# Tuning a helical minibinder against an FKBP-type isomerase

The target is an FKBP-type peptidyl-prolyl cis-trans isomerase from Pseudomonadota, and the starting design is a 71-residue minibinder. All structures here are predicted, and every change in binding is a model's assessment of the interface rather than a measurement.

Target sequence: MRAGDIVAGTGDKAEPGKMVTVHYAGWLWENNKPTRMFDSSYKRGQPFEFLLGQGKVIKGWDEGVAYMKVGGKRALLIPPYLAYGARGNGRIIPPNATLFFEIELVGVR

Starting design: SNSSILEKLLEYVDEIQEAIDTVFAAFIADEIWNGEGISSSLAEDLTAIRDRFRAELEELKEYLREKEKQQ

Predicted complex (target, then binder):
């Protein structure tokens, strides 16, 4: 998995076991670029909350969001074995898909 | 499934937002992983510009949703 900070956060740290609140957008990654957006919390106008490090999300998120600080934005390039694997996810995520995410940490509690 | 003109306009605004986000995602990914270190602030600047687009498009969506409720 590749991760890169776009903006460093300055607030509370996302630690395993904490409830984290994120904004995100996700794309299929094909030919070394994002191609098809399959999800966006920005389009819904609502951030997403989950319990970090507990397998409530794909493994690449549990690994990639860990230790972000509130206000931070991070790019994640997630290989299939840390996402939906050979099975994919319905009609949206094909088998063996590499995923690109931009994640913004908006809260920790 | 009955669609109103306001509902179709909301769909178009969402398509524009997705297109903008995808273009900036490509530039941001390239800067982060292939950048030459010329400016560490370029990715931040791209993000700030994209965030301004998101804010304006979200305001437009809220306006359209409000008009739809008044119908």

The binder's first helix lies across the target's strands. Its Thr22 hydrogen-bonds to target Trp27, while Ala25, Ile28, Ala29, Ile32 and Trp33 cover a largely hydrophobic surface that includes target Ile6, Trp29, Leu77 and Phe100. At one end, binder Glu18 forms a salt bridge with target Lys43.

The second helix makes more polar contacts: Arg50 pairs with target Glu102, Asp51 pairs with target Lys73, and Arg54 hydrogen-bonds to target Tyr42. Each variant is compared with the parent sequence, meaning the best design so far, and all changes are in the binder.

## 1. Ile32Met and Ile38Thr

With Ile32Met and Ile38Thr, the variant runs level with the parent sequence in silico. In the first helix, methionine keeps isoleucine's contacts with target Gly4 and Ile6 and also reaches Ala75. Loop position 38 has no stable hold on the target with either side chain. Neither change is kept.

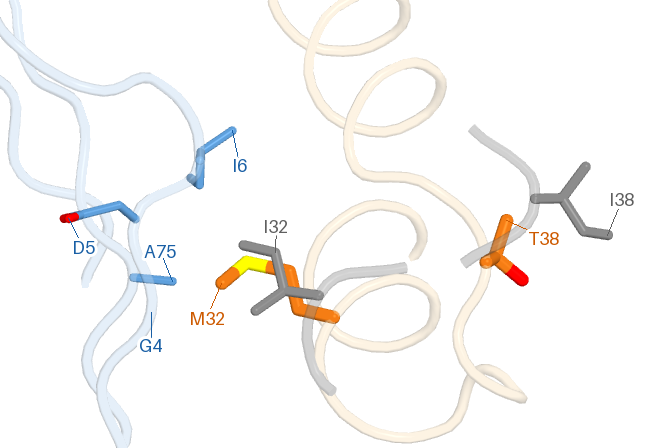
The Ile32Met and Ile38Thr variant near target Gly4, Asp5, Ile6 and Ala75, with old side chains gray, new ones orange and target residues blue. Only one of the repeated predictions is pictured each time, with dashes for its possible hydrogen bonds; the text goes by what most predictions agree on, which may be fewer bonds.

## 2. Trp33Leu

Trp33Leu makes no appreciable difference in silico. Leucine gives up target Ala75 but still meets Arg2, Ala3, Leu77 and Phe100, and it adds a backbone hydrogen bond to Arg2. A smaller hydrophobic group apparently does much of the indole's job. The parent sequence stays as it is.

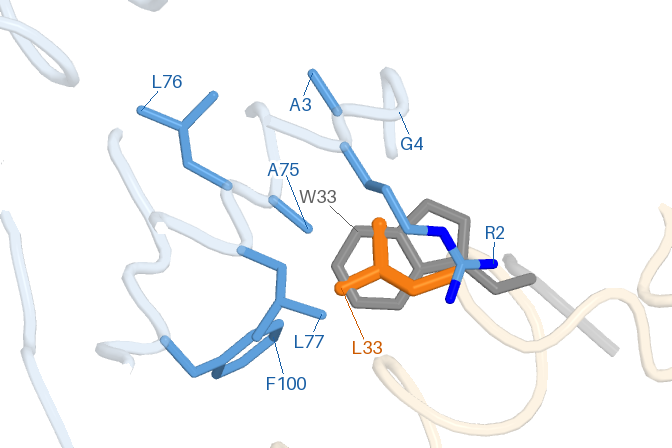
Trp33Leu beside target Arg2, Ala3, Ala75, Leu77 and Phe100.

## 3. Ile32Met and Ala43Val

Combining Ile32Met with Ala43Val outperforms the parent sequence in silico. Met32 extends its contacts to target Asp5 and Ala75, while Val43, in the second helix, only grazes target Ile6, as alanine did. Binder Asp21 leaves target Met37, and binder Arg50 moves away from the like-charged target Lys73.

Met32 brought no gain alongside Thr38, so valine may matter, but no variant tests it alone. Both changes are carried forward.

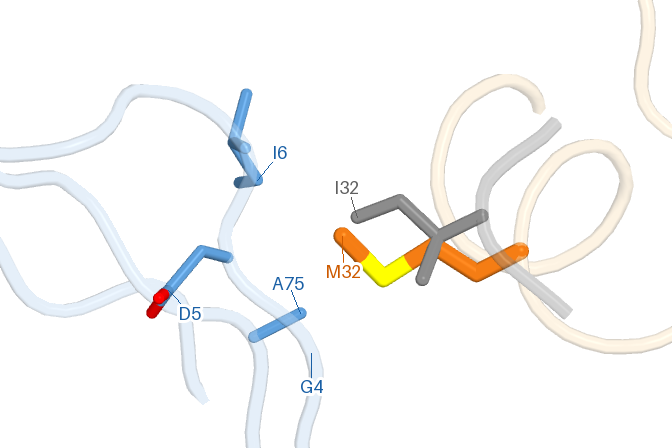
Ile32Met against target Gly4, Asp5, Ile6 and Ala75.

## 4. Glu18Arg and Asp51Trp

The variant carrying Glu18Arg and Asp51Trp underperforms in silico. Arg18 still touches target Met37, but it puts a positive charge beside target Lys43, where glutamate made a salt bridge. Trp51 forfeits the bridge to target Lys73 and finds no lasting partner. Both lysines lose an acidic neighbor, which plausibly explains the decline, and the pair is dropped.

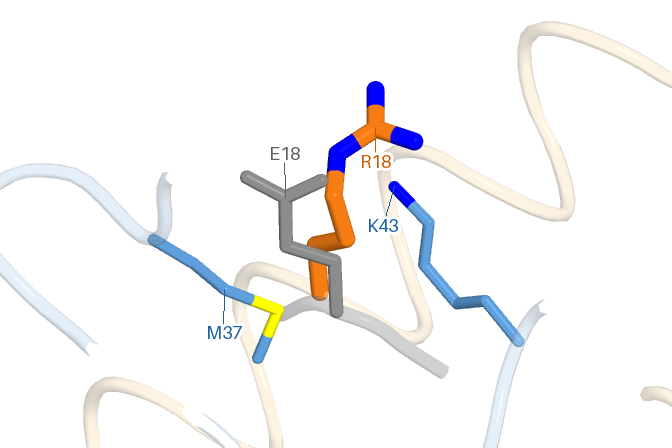
Glu18Arg next to target Met37 and Lys43.

## 5. Arg50Tyr and Arg54Leu

Arg50Tyr with Arg54Leu underperforms by a wide margin in silico. In the parent sequence, both arginines reach from the second helix to target Glu102, and Arg54 also lies against and hydrogen-bonds to target Tyr42. Neither replacement engages the target consistently. Leaving that carboxylate without either positive partner is the likely cost, and both arginines are retained.

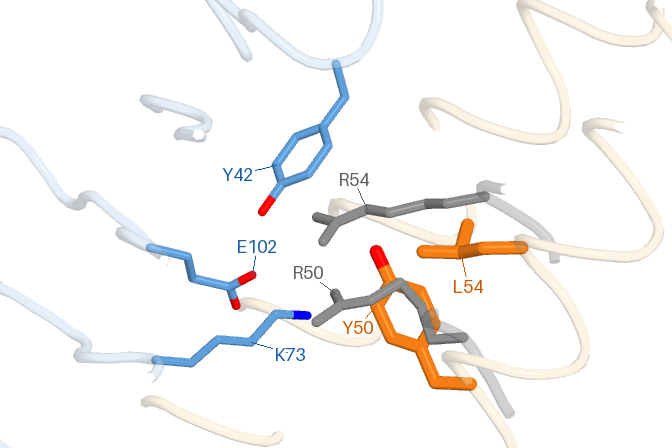
Arg50Tyr and Arg54Leu with target Tyr42, Lys73 and Glu102.

## 6. Ile28Val

Ile28Val is essentially neutral in silico. Valine is one carbon shorter but still rests against target Ile6, so this first-helix site seems to accept either branched hydrophobic residue. The parent sequence keeps isoleucine.

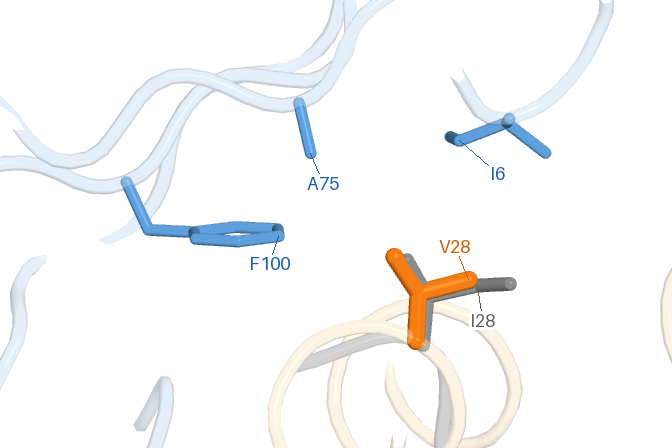
Ile28Val near target Ile6, Ala75 and Phe100.

## 7. Trp33Leu

Introduced now alongside Met32 and Val43, Trp33Leu outperforms the parent sequence in silico. Leucine keeps target Arg2 and Leu77, releases Ala3, Ala75 and Phe100, and picks up Trp29. Binder Met32 loosens from target Gly4 and Ala75, and binder Thr47 leaves target Lys73, while the binder's Ile38 settles onto target Gly4, Asp5 and Ile6.

Removing the bulky ring may let the loop close onto this strand. The same change was neutral in variant 2, so its value depends on the surrounding sequence. Leu33 is carried forward.

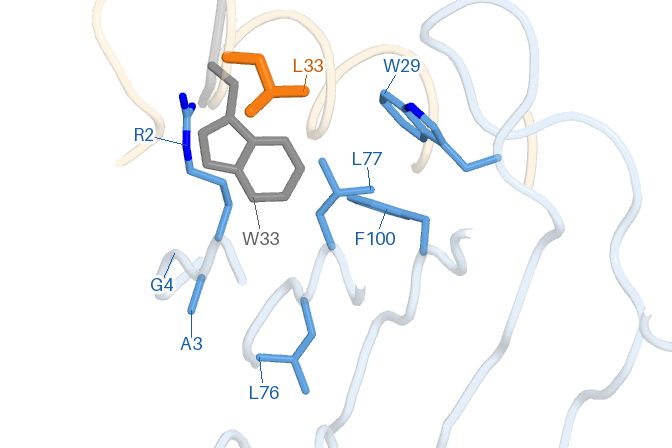
Trp33Leu among target Arg2, Trp29, Leu77 and Phe100.

## 8. Gln17Thr and Met32Ile

In silico, Gln17Thr together with Met32Ile underperforms. The shorter threonine loses glutamine's glancing contact with target Tyr42 and Lys43. Ile32 sits firmly against target Gly4 and Ile6, whereas methionine only brushed a broader patch. These contacts do not clearly explain the result, and neither change is adopted.

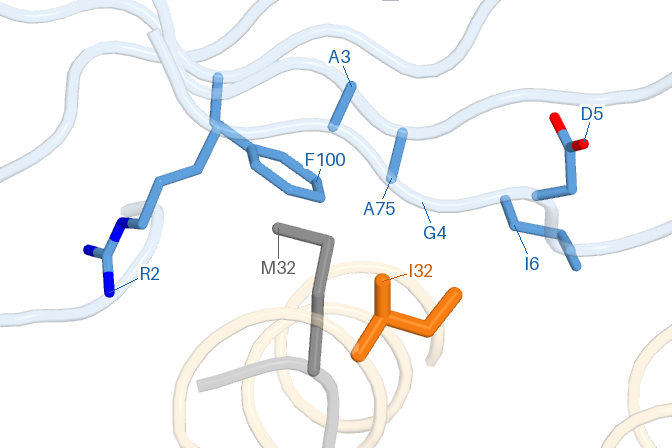
Met32Ile near target Arg2, Gly4, Ile6 and Ala75.

## 9. Ala26Tyr and Arg50Thr

Pairing Ala26Tyr with Arg50Thr gives a variant that underperforms in silico. Tyr26 keeps alanine's contact with target Pro34 and adds a hydrogen bond to its backbone, and binder Phe24 and Ala29 also gain contacts. Thr50, short and uncharged, loses the salt bridge to target Glu102. That loss may outweigh the gains, although tyrosine could carry its own cost. The parent sequence stands.

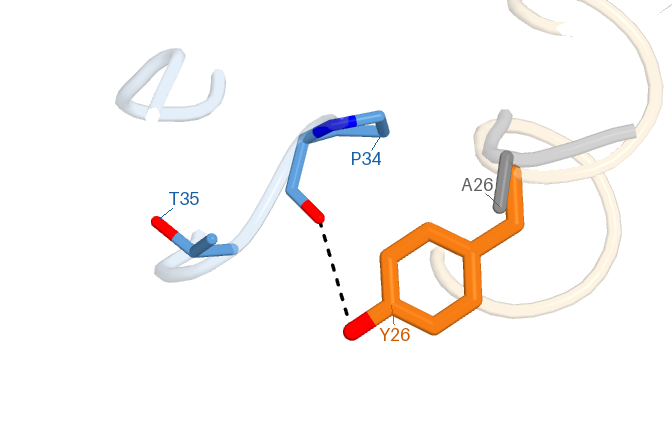
Ala26Tyr beside target Pro34 and Thr35.

## 10. Ala25Leu and Ile38Glu

Ala25Leu plus Ile38Glu underperforms severely in silico, and the binder can no longer be placed reliably on the target. In the parent sequence, Ala25 nestles against target Trp27, Pro34 and Phe100, where leucine may not fit. Glu38 would bring a negative charge to the spot where isoleucine covers target Ile6, next to the acidic Asp5. With no dependable structure, both explanations are conjecture. The variant is discarded.

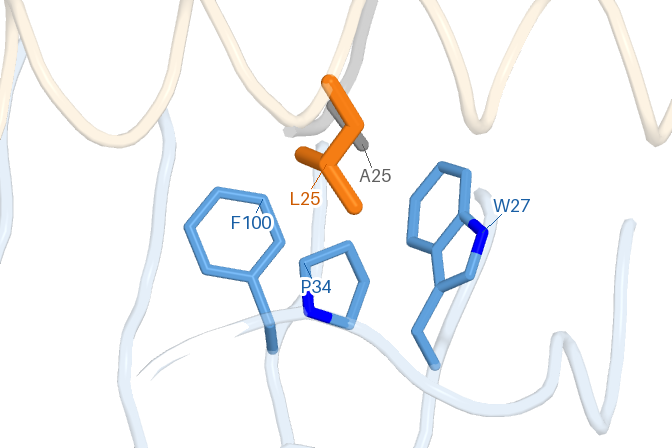
The Ala25Leu site with target Trp27, Pro34 and Phe100.

## 11. Glu18Ile and Ala29Glu

With Glu18Ile and Ala29Glu, the design heavily underperforms its parent sequence in silico. Ile18 touches target Met37 and Lys43 but cannot form a salt bridge. Glu29 presses a carboxylate against target Trp29, Pro34 and Phe100, where alanine offered only a methyl group. Shielding a charge from water among these rings is probably costly, on top of the lost ion pair. Neither change survives.

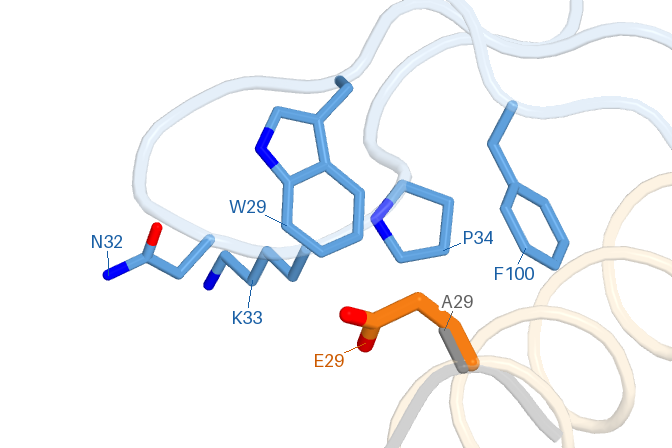
Ala29Glu against target Trp29, Pro34 and Phe100.

## 12. Glu18Gln and Arg50Lys

The variant with Glu18Gln and Arg50Lys underperforms in silico. Gln18 holds on to target Met37 but lacks the charge to pair with Lys43. Lys50 stays positive yet hardly reaches target Glu102, and binder Arg54 also loses its bridge to Glu102 and its hydrogen bond to target Tyr42. Arginine's longer reach and broad guanidinium may help organize this cluster. Both changes are set aside.

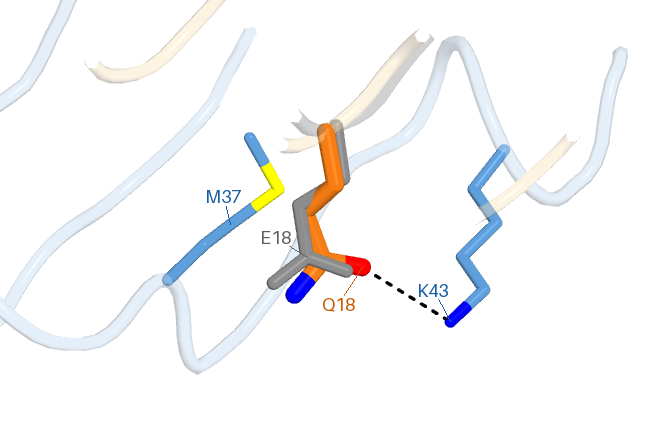
Glu18Gln next to target Met37 and Lys43.

## 13. Asp14Asn and Ser39Asn

Asp14Asn combined with Ser39Asn outperforms the parent sequence in silico. In the first helix, Asn14 leans on target Lys43 as aspartate did, while loop position 39 makes no persistent contact before or after. Binder Gln17 now meets target Tyr42 and binder Phe24 meets target Ile6, though Arg54 comes close to the like-charged target Lys73.

A subtle reseating of the helix might account for the gain, but the changed residues' own contacts do not. Both asparagines are carried forward.

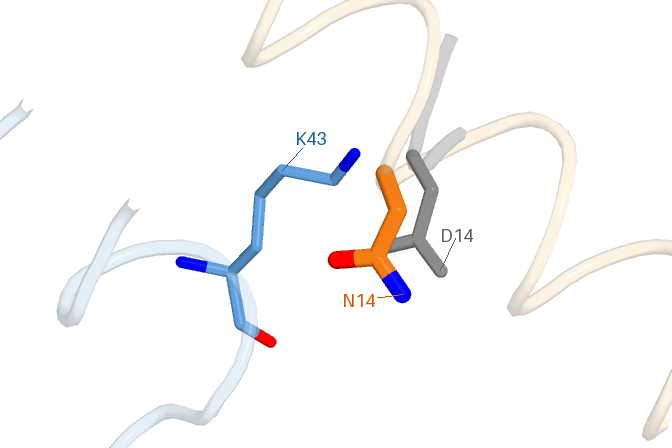
Asp14Asn beside target Lys43.

## 14. Asp21Trp

On its own, Asp21Trp underperforms sharply in silico. Aspartate touched target Trp27, whereas the indole also reaches target Ala25, Met37 and Tyr42 and hydrogen-bonds to Glu102. Meanwhile, binder Gln17 and Arg54 lose their contact and hydrogen bond, respectively, with Tyr42, and binder Phe24 leaves target Ile6. The ring seems to win its contacts by displacing better ones, so Asp21 stays.

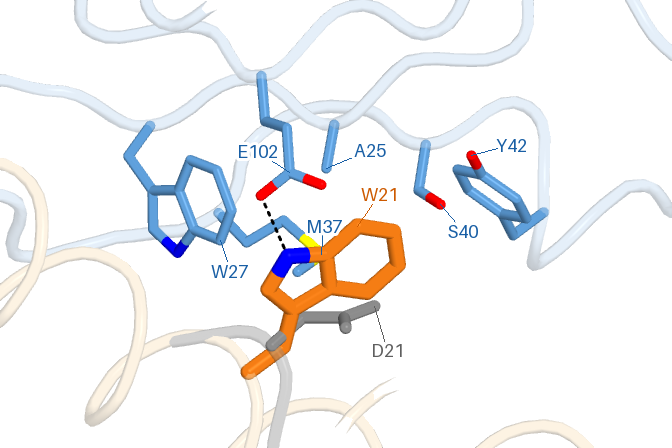
Asp21Trp among target Trp27, Met37, Tyr42 and Glu102.

## 15. Phe24Leu

Phe24Leu underperforms the parent sequence in silico. Phenylalanine reaches from the first helix to target Ile6, and leucine fails to maintain that contact. Both are hydrophobic, so the ring's size and shape probably make the difference. Phe24 is retained.

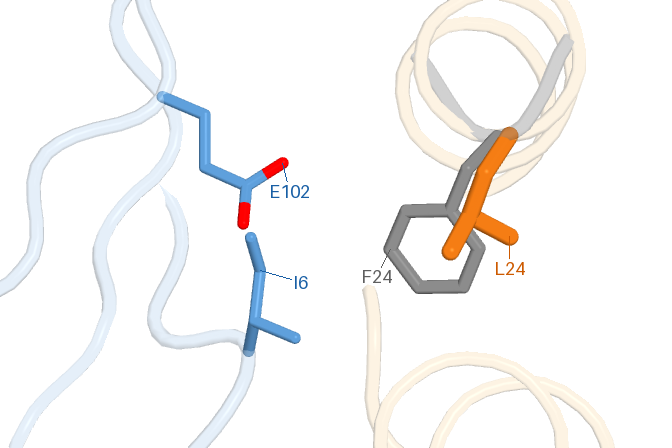
Phe24Leu near target Ile6 and Glu102.

## 16. Thr47Ile and Arg54Tyr

Thr47Ile with Arg54Tyr greatly underperforms in silico. Ile47 lies against target Ile6 just as threonine did, but Tyr54 keeps none of arginine's interactions with target Tyr42 and Glu102. Binder Gln17 and Lys61 also let go of Tyr42. As in variant 5, losing Arg54 is the likeliest cause, though it is never changed alone. The pair is not kept.

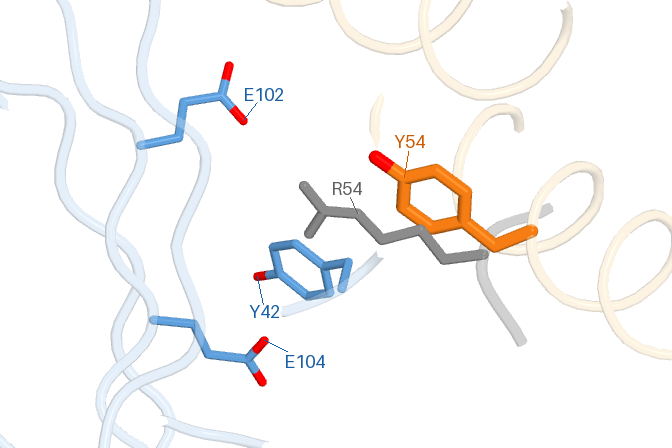
Arg54Tyr with target Tyr42, Glu102 and Glu104.

## The final design

The best design overall is variant 13, which carries Asp14Asn, Ile32Met, Trp33Leu, Ser39Asn and Ala43Val. It far outperforms the starting design in silico, and its interface is predicted with confidence.

Final sequence: SNSSILEKLLEYVNEIQEAIDTVFAAFIADEMLNGEGINSSLVEDLTAIRDRFRAELEELKEYLREKEKQQ

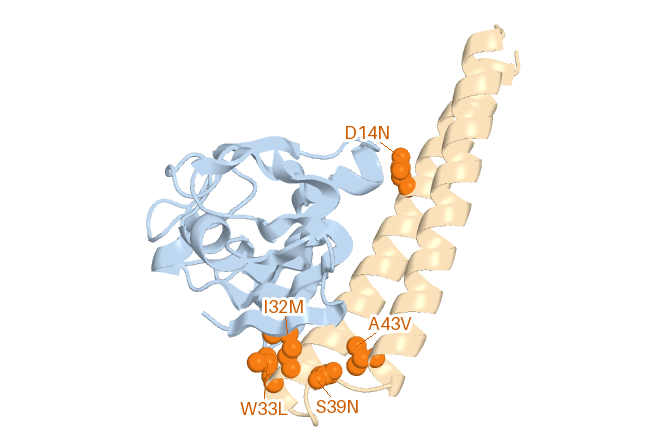
The final complex, with the target pale blue, the binder pale orange and side chains that differ from the start as orange spheres.

## What this target wants from a binder

The predictions favor a close, hydrophobic fit along the target's strands. Alanines at binder positions 25 and 29 face target Trp27, Trp29 and Phe100, with binder Thr22 hydrogen-bonding to Trp27. Target Ile6 is covered by binder Phe24, isoleucine or valine at 28, and Ile38 in the loop. With Met32 and Val43 in the binder, leucine is preferred to tryptophan at 33.

Around that core, they favor complementary charges: binder Glu18 for target Lys43, Asp51 for target Lys73, and arginines at 50 and 54 for target Glu102, with Arg54 also holding target Tyr42. These charge preferences, like those for the two alanines and Ile38, are inferred from paired changes.

The predictions discourage tryptophan at binder position 21, leucine at 24, bulk or charge at the small alanine sites, and trading salt bridges for hydrophobic side chains. Extra contacts are not enough if they disturb the network around target Tyr42 and Glu102.